# Mutating a minibinder against a Winkia ATP-binding protein

Target, an ATP-binding protein from Winkia (possibly one domain of it): MKIKIGLRENSRELIVKTDLDAQALAQEISAAAKEARALVFEAEKQDTVILPATGIAYVQVVTEEPRKVGFGL

Starting binder: MSPREIRQVLKQAENFLAELKRLRKRANKKDAAIILVMIITAEANINYLKARPTESAAREILKLMAVFREQLQ

Modelled complex:
Amino acid sequence: MKIKIGLRENSRELIVKTDLDAQALAQEISAAAKEARALVFEAEKQDTVILPATGIAYVQVVTEEPRKVGFGL
Amino acid sequence: MSPREIRQVLKQAENFLAELKRLRKRANKKDAAIILVMIITAEANINYLKARPTESAAREILKLMAVFREQLQ
Repeated sequence: MKIKIGLRENSRELIVKTDLDAQALAQEISAAAKEARALVFEAEKQDTVILPATGIAYVQVVTEEPRKVGFGL
Repeated sequence: MSPREIRQVLKQAENFLAELKRLRKRANKKDAAIILVMIITAEANINYLKARPTESAAREILKLMAVFREQLQ
């Protein structure tokens, strides 16, 4: 699953991948924020991205199909 | 941005969170999971702005709401 991550104090977005589905991602974000721990994602070219929960401004689930699946199949 | 304007952004964000919760209840299972990610990140940003009522944090919430509203259309 592809996601966009908005960073605090930075106008750029990161595009990363996760093997989690949207439900599991929501649980992981919530747990990391409560436990004050980092989230780990994979970017392209084998880069590992480690983001402290406090550095994340938003997370957007991005798929090419959500609007087609949700409306007018 | 004035302290009054920051409080107005916080109120807008709280109203948006309530809207997301209503939308999640009416969504199919797939869309509901995506909206749940939006809810959790919106809650985290509301808490962040309450702890750090800065112009930067307020502008990050405004961007979050714009990004999620576009995806919900």

All structures and outcomes here are computed predictions about the binding interface, not measurements.

## Trial 1: K63R

In the starting design, the first reference, binder K63 rests against target Y58. What does K63R do to predicted binding?

Essentially nothing, so K63 stays. Arginine keeps that contact and hydrogen-bonds to the backbone of target N10 and S11, with no evident benefit.

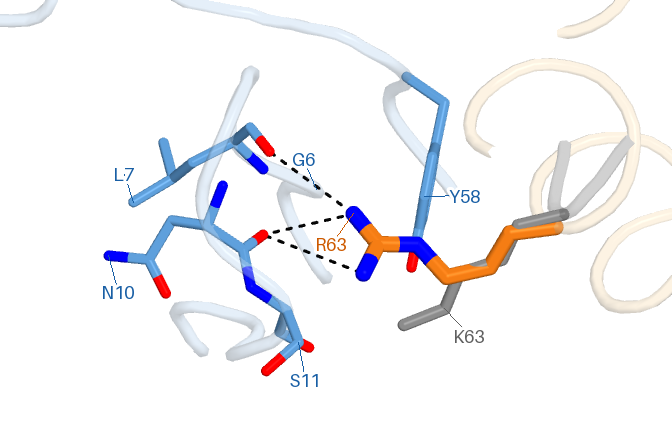
K63R near target N10, S11 and Y58, with the old side chain gray, the new one orange and target residues blue. The close-ups each come from a single predicted structure, whose polar contacts are dashed; the text goes by what most predictions agree on, which may be fewer bonds.

## Trial 2: F68Y

Binder F68, on helix 3, touches target V59 and Q60. Is F68Y predicted to bind more strongly or more weakly than the reference?

More strongly, and it becomes the reference. Tyrosine keeps both contacts and adds a hydrogen bond to the backbone of target V59, the likely source of the gain.

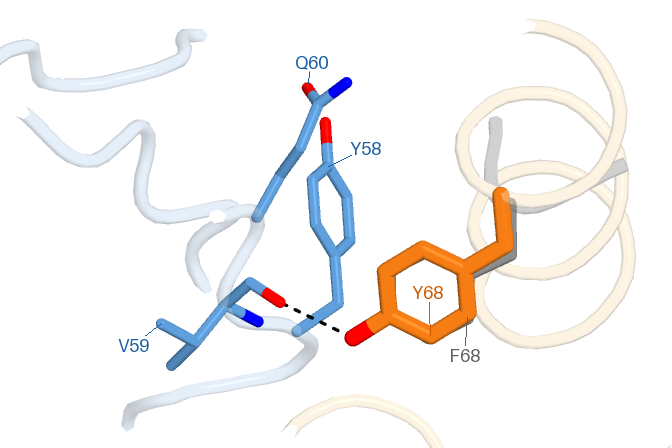
F68Y beside target Y58, V59 and Q60.

## Trial 3: Y68T

Binder Y68 now lies against target V59 and Q60, bonded to that strand's backbone. Does Y68T help or hurt modelled binding?

It hurts, and Y68 stays. The variant cannot be placed reliably on the target; threonine is probably too short to reach the strand.

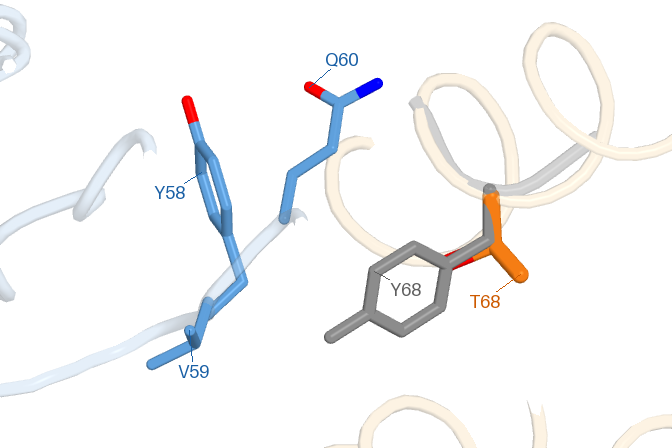
Y68T beside target Y58, V59 and Q60.

## Trial 4: V37I and I40N

On binder helix 2, V37 touches target L25, A26, V59 and V61, while binder I40 touches target A26, I29 and S30. Do V37I and I40N together raise or lower predicted affinity?

They raise it, and both join the reference. Binder I37 trades target V61 for A22, and binder N40 hydrogen-bonds to the backbone of target A26. Better nonpolar filling or the new bond could be responsible, but neither mutation can be credited alone.

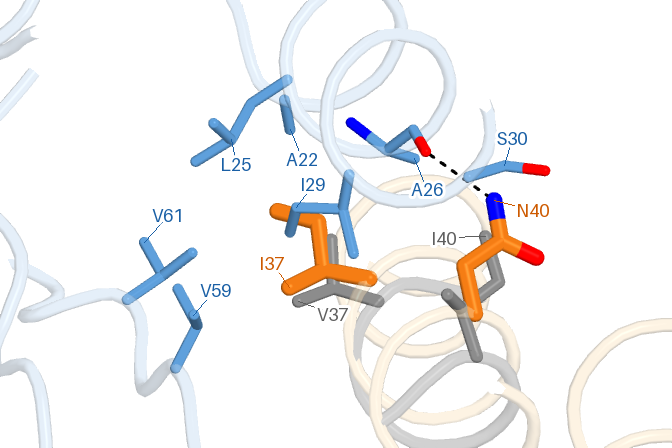
V37I and I40N among target A22, L25, A26, S30 and V59.

## Trial 5: Q71W

Binder Q71 leans on target Q60 and hydrogen-bonds to the backbone of target V61. How does Q71W affect computed binding?

It impairs it greatly and is dropped. Tryptophan meets target T63 and R67 instead, which apparently cannot make up for glutamine's hold on the strand.

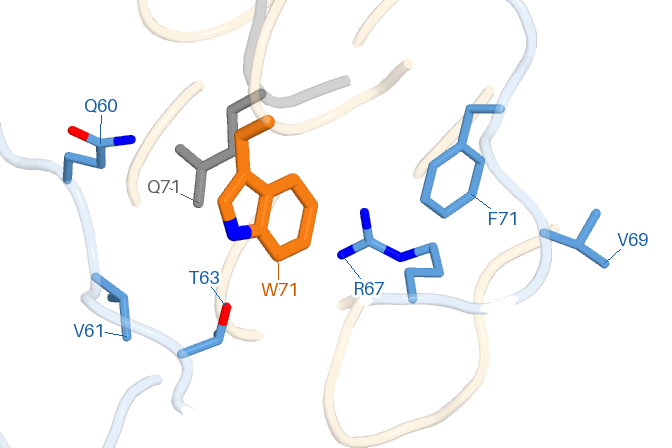
Q71W near target Q60, V61, T63 and R67.

## Trial 6: Y68W and Q71Y

Binder Y68 and Q71 bond to the target backbone at V59 and V61, respectively. Is a variant with Y68W and Q71Y expected to be a stronger or weaker binder than the reference?

Far weaker, so neither is kept. No dependable bound arrangement emerges. The larger rings may disrupt both bonds, though their effects cannot be separated.

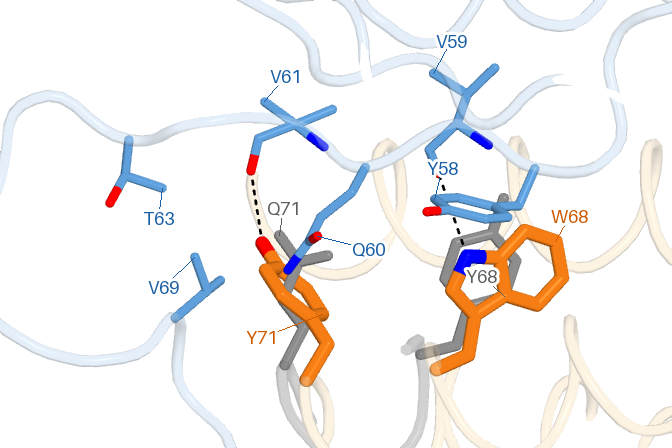
Y68W and Q71Y along target Y58, V59, Q60 and V61.

## Trial 7: T41K

Binder T41, on helix 2, sits against target Y58. Does T41K hurt or help predicted binding?

It hurts badly, and T41 stays. The variant's placement is uncertain, but a long, charged side chain plausibly lacks room here.

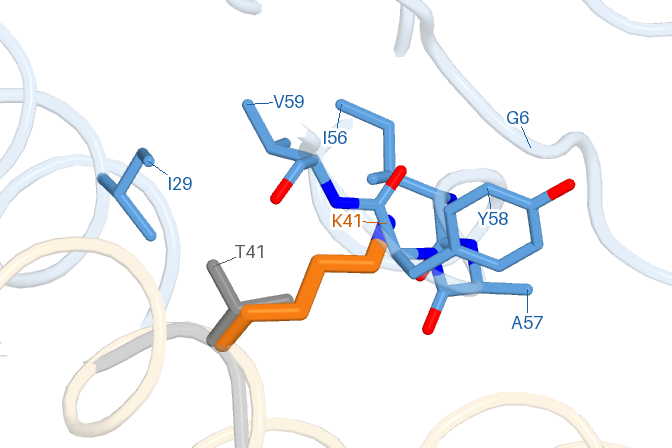
T41K, overlaid on the reference's pose, near target I29, I56, Y58 and V59.

## Trial 8: K63F

Binder K63, on helix 3, also contacts target Y58. Does the K63F variant lose or gain modelled affinity?

It loses a great deal and is set aside. The prediction settles on no clear binding mode. Since arginine is tolerated, the position may prefer a flexible, positive side chain to a rigid ring.

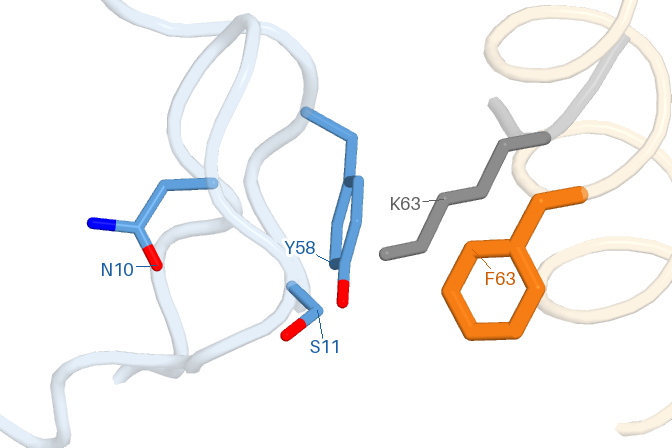
K63F near target N10, S11 and Y58.

## Trial 9: I37E

Binder I37 nestles among target A22, L25, A26 and V59. What does I37E mean for predicted binding?

It impairs it severely, so I37 stays. The new contacts are unresolved, but burying a carboxylate in this nonpolar patch is probably costly.

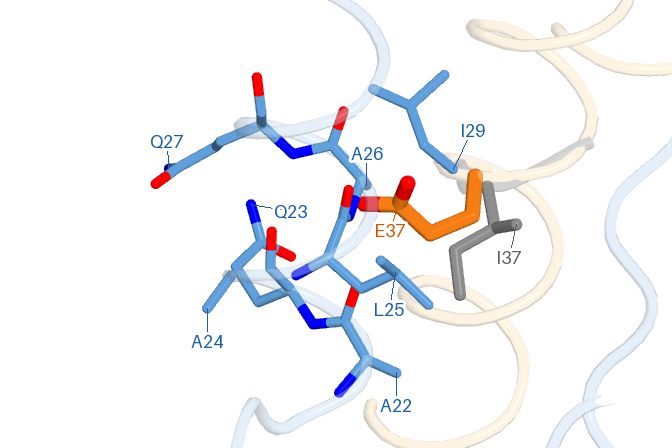
I37E, overlaid on the reference's pose, near target A22, L25, A26 and I29.

## Trial 10: E60D

Binder E60, on helix 3, forms a salt bridge with target R8 and hydrogen-bonds to the backbone of target E9. Is E60D computed to bind more strongly or more weakly than the reference?

Far more strongly, and it becomes the reference. Aspartate loses the salt bridge but still touches target R8, keeps the backbone bond and adds contact with target A57. Elsewhere, binder D31 meets target F71. The shorter side chain may seat the helix more snugly.

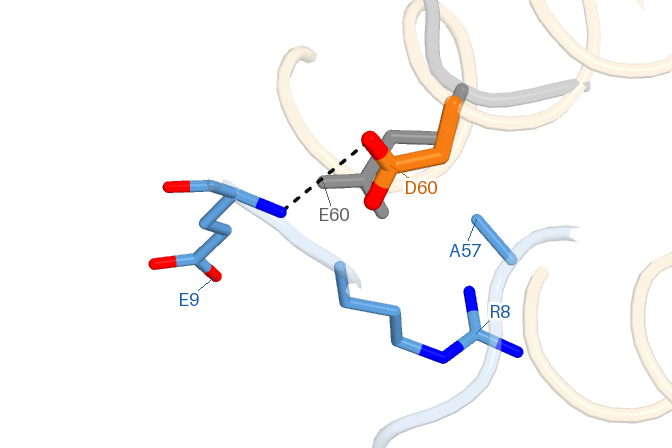
E60D beside target R8, E9 and A57.

## Trial 11: Y68F

Binder Y68 touches target Y58 and V59, bonding to the latter's backbone. Does Y68F help or hurt expected binding?

It hurts greatly, and Y68 stays. Phenylalanine touches the same residues but lacks the hydroxyl, again suggesting that the hydrogen bond matters.

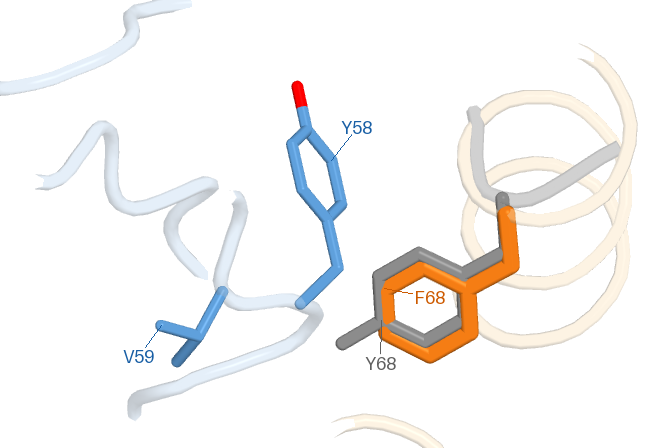
Y68F beside target Y58 and V59.

## Trial 12: K63R and A66S

Binder K63 touches target Y58, while binder A66 has no lasting target contact. Is predicted affinity gained or lost with K63R and A66S?

Neither, and the reference stands. Arginine exchanges target Y58 for backbone hydrogen bonds to target L7 and N10, and serine finds no stable partner. Added hydrogen bonds do not always improve a design.

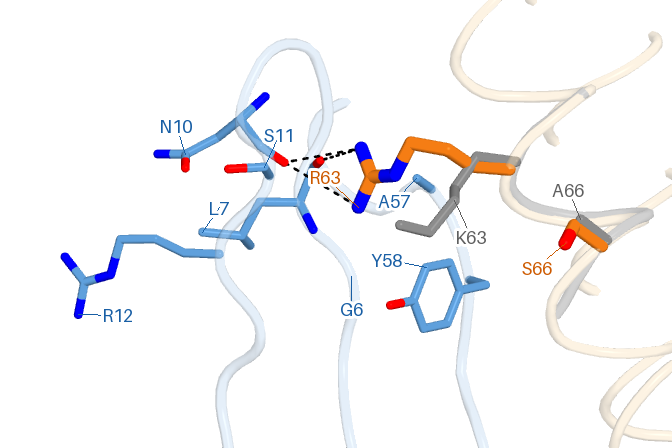
K63R and A66S with target L7, N10 and Y58.

## Trial 13: L36F

Binder L36 lies against A26 in a target helix. What effect does L36F have on modelled binding?

It impairs it sharply and is dropped. The ring touches target Q23 as well as A26, but binder A33 loses target A22 and Q23. The extra bulk may wedge the helices apart.

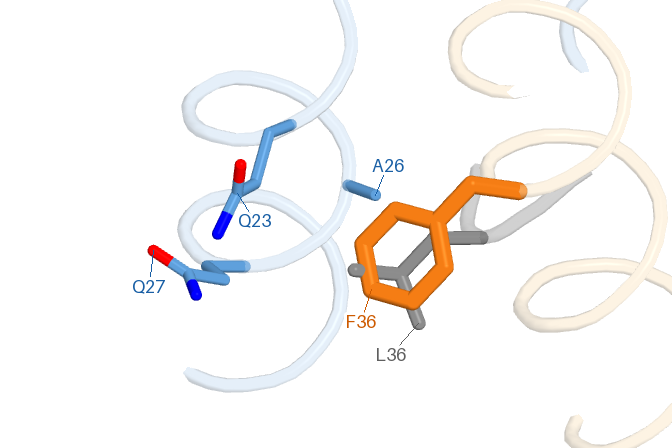
L36F beside target Q23, A26 and Q27.

## Trial 14: L36Y

Binder L36 still rests on target A26. Is L36Y predicted to make a stronger or weaker binder than the reference?

Much weaker, so L36 stays. Tyrosine keeps that contact, but others rearrange: binder T41 shifts from target Y58 to I29, and binder D31 and L72 lose target F71. Both aromatic substitutions seem to disturb how the binder sits.

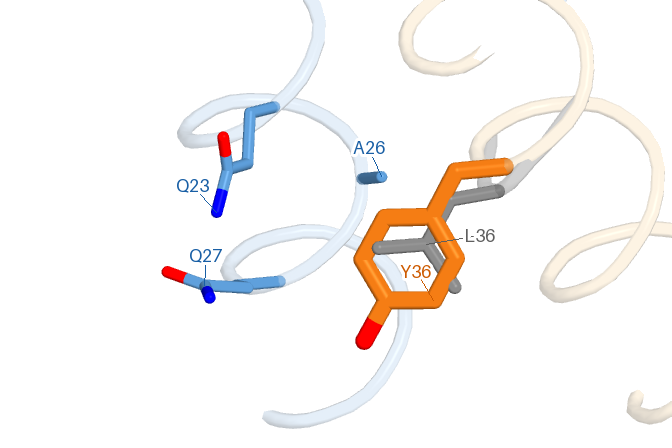
L36Y beside target Q23, A26 and Q27.

## Trial 15: I37L

Binder I37 spans target A22, L25, A26 and V59. Does I37L hurt or help computed binding?

It hurts severely, and I37 stays. Leucine misses target A22, while binder N40 loses target S30 and binder S56 loses its hydrogen bond to target E9. Because the two side chains are isomers, branching appears to matter as well as hydrophobicity.

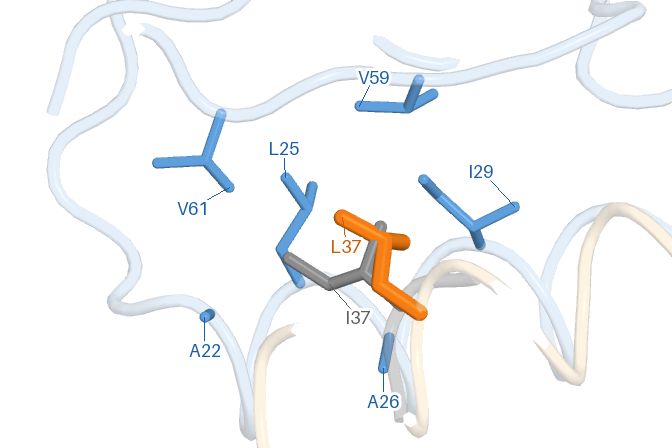
I37L among target A22, L25, A26 and V59.

## Trial 16: Y48Q and Q73Y

Binder Y48 contacts target R8 and T54, while the binder's terminal Q73 only grazes target K68 and L73. Does a variant with Y48Q and Q73Y gain or lose predicted affinity?

Neither, so the reference is unchanged. Binder Q48 keeps target T54 and hydrogen-bonds to target R8, but binder N45 loses its own bond to that arginine, perhaps an even trade. Binder Y73 makes no persistent contact.

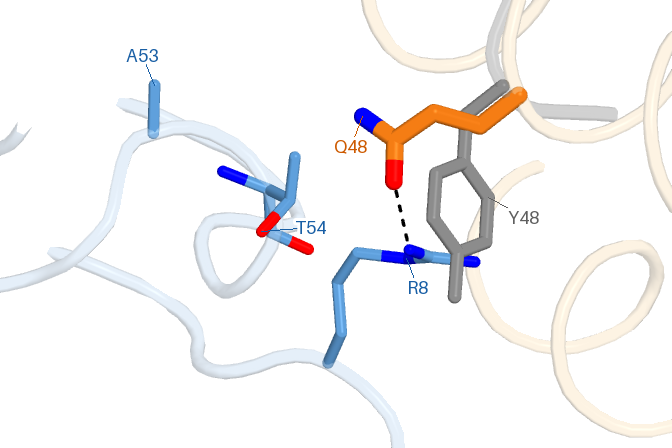
Y48Q near target R8, A53 and T54.

## Trial 17: V67E

Binder V67, on helix 3, presses against target Y58. How does V67E change expected binding?

It impairs it greatly and is dropped. The glutamate still touches target Y58, and its backbone bonds to target Q60, but its charge lies near target E13. Repulsion is a likely cause.

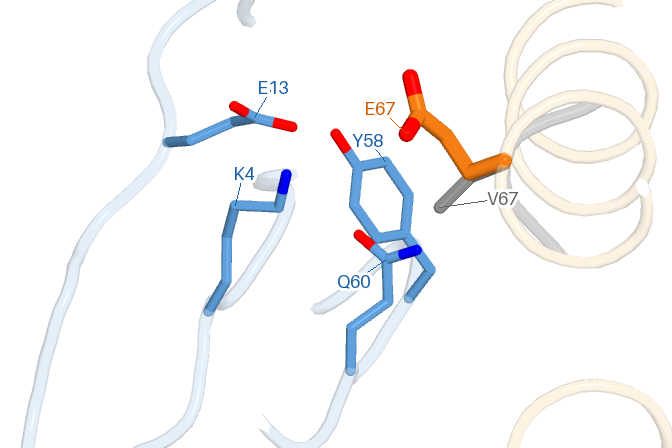
V67E near target K4, E13, Y58 and Q60.

## Trial 18: D60F

Binder D60 touches target R8 and A57 and bonds to the backbone of target E9. Is D60F modelled as a stronger or weaker binder than the reference?

Far weaker, and D60 stays. Phenylalanine keeps the packing but not the bond, and binder S56 also loses its bond to target E9. This loop probably needs a polar partner.

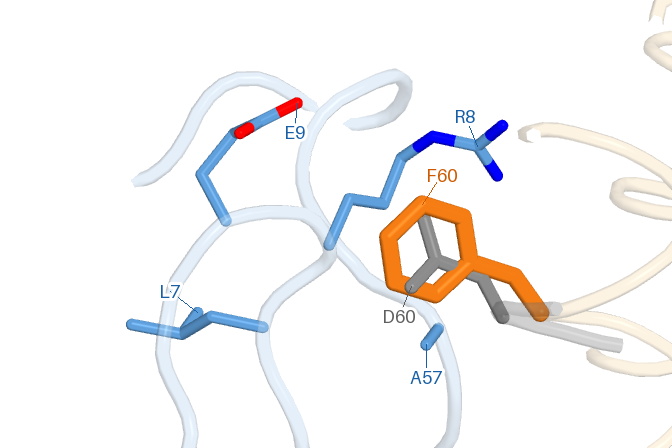
D60F beside target L7, R8, E9 and A57.

## What the target wants from a binder

The best design carries V37I, I40N, E60D and F68Y. It is predicted to bind far better than the start, with a confidently modelled interface.

Its sequence: MSPREIRQVLKQAENFLAELKRLRKRANKKDAAIILIMINTAEANINYLKARPTESAARDILKLMAVYREQLQ

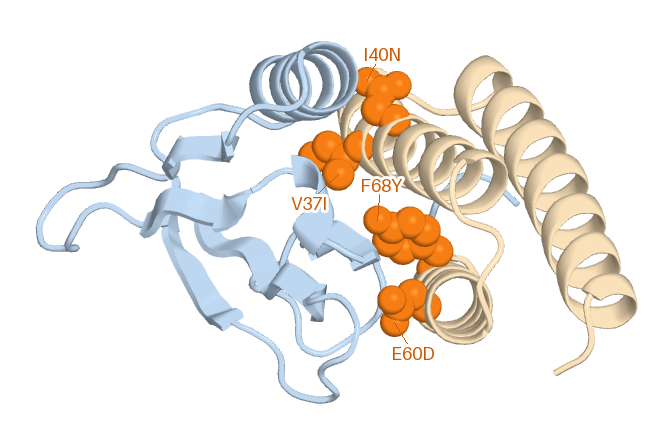
The final complex, with the target pale blue, the binder pale orange and the mutated side chains as orange spheres.

On binder helix 2, the predictions favor a close fit: isoleucine at 37 in the nonpolar patch between the target's helix and strand, leucine at 36 and a small threonine at 41. Asparagine at 40 adds a backbone hydrogen bond, though it is tested only alongside V37I.

On binder helix 3, they favor side chains that hydrogen-bond to the target's backbone: a short aspartate at 60 for target E9, tyrosine at 68 for target V59 and glutamine at 71 for target V61. Near target Y58, valine suits binder position 67, and lysine or arginine suits 63. Binder positions 48, 66 and 73 tolerate the paired changes tried.

In the binder, the predictions argue against aromatic rings at 36, 60, 63 and 71, lysine at 41, glutamate at 37 or 67, and even such modest changes as leucine at 37 or removing the hydroxyl at 68.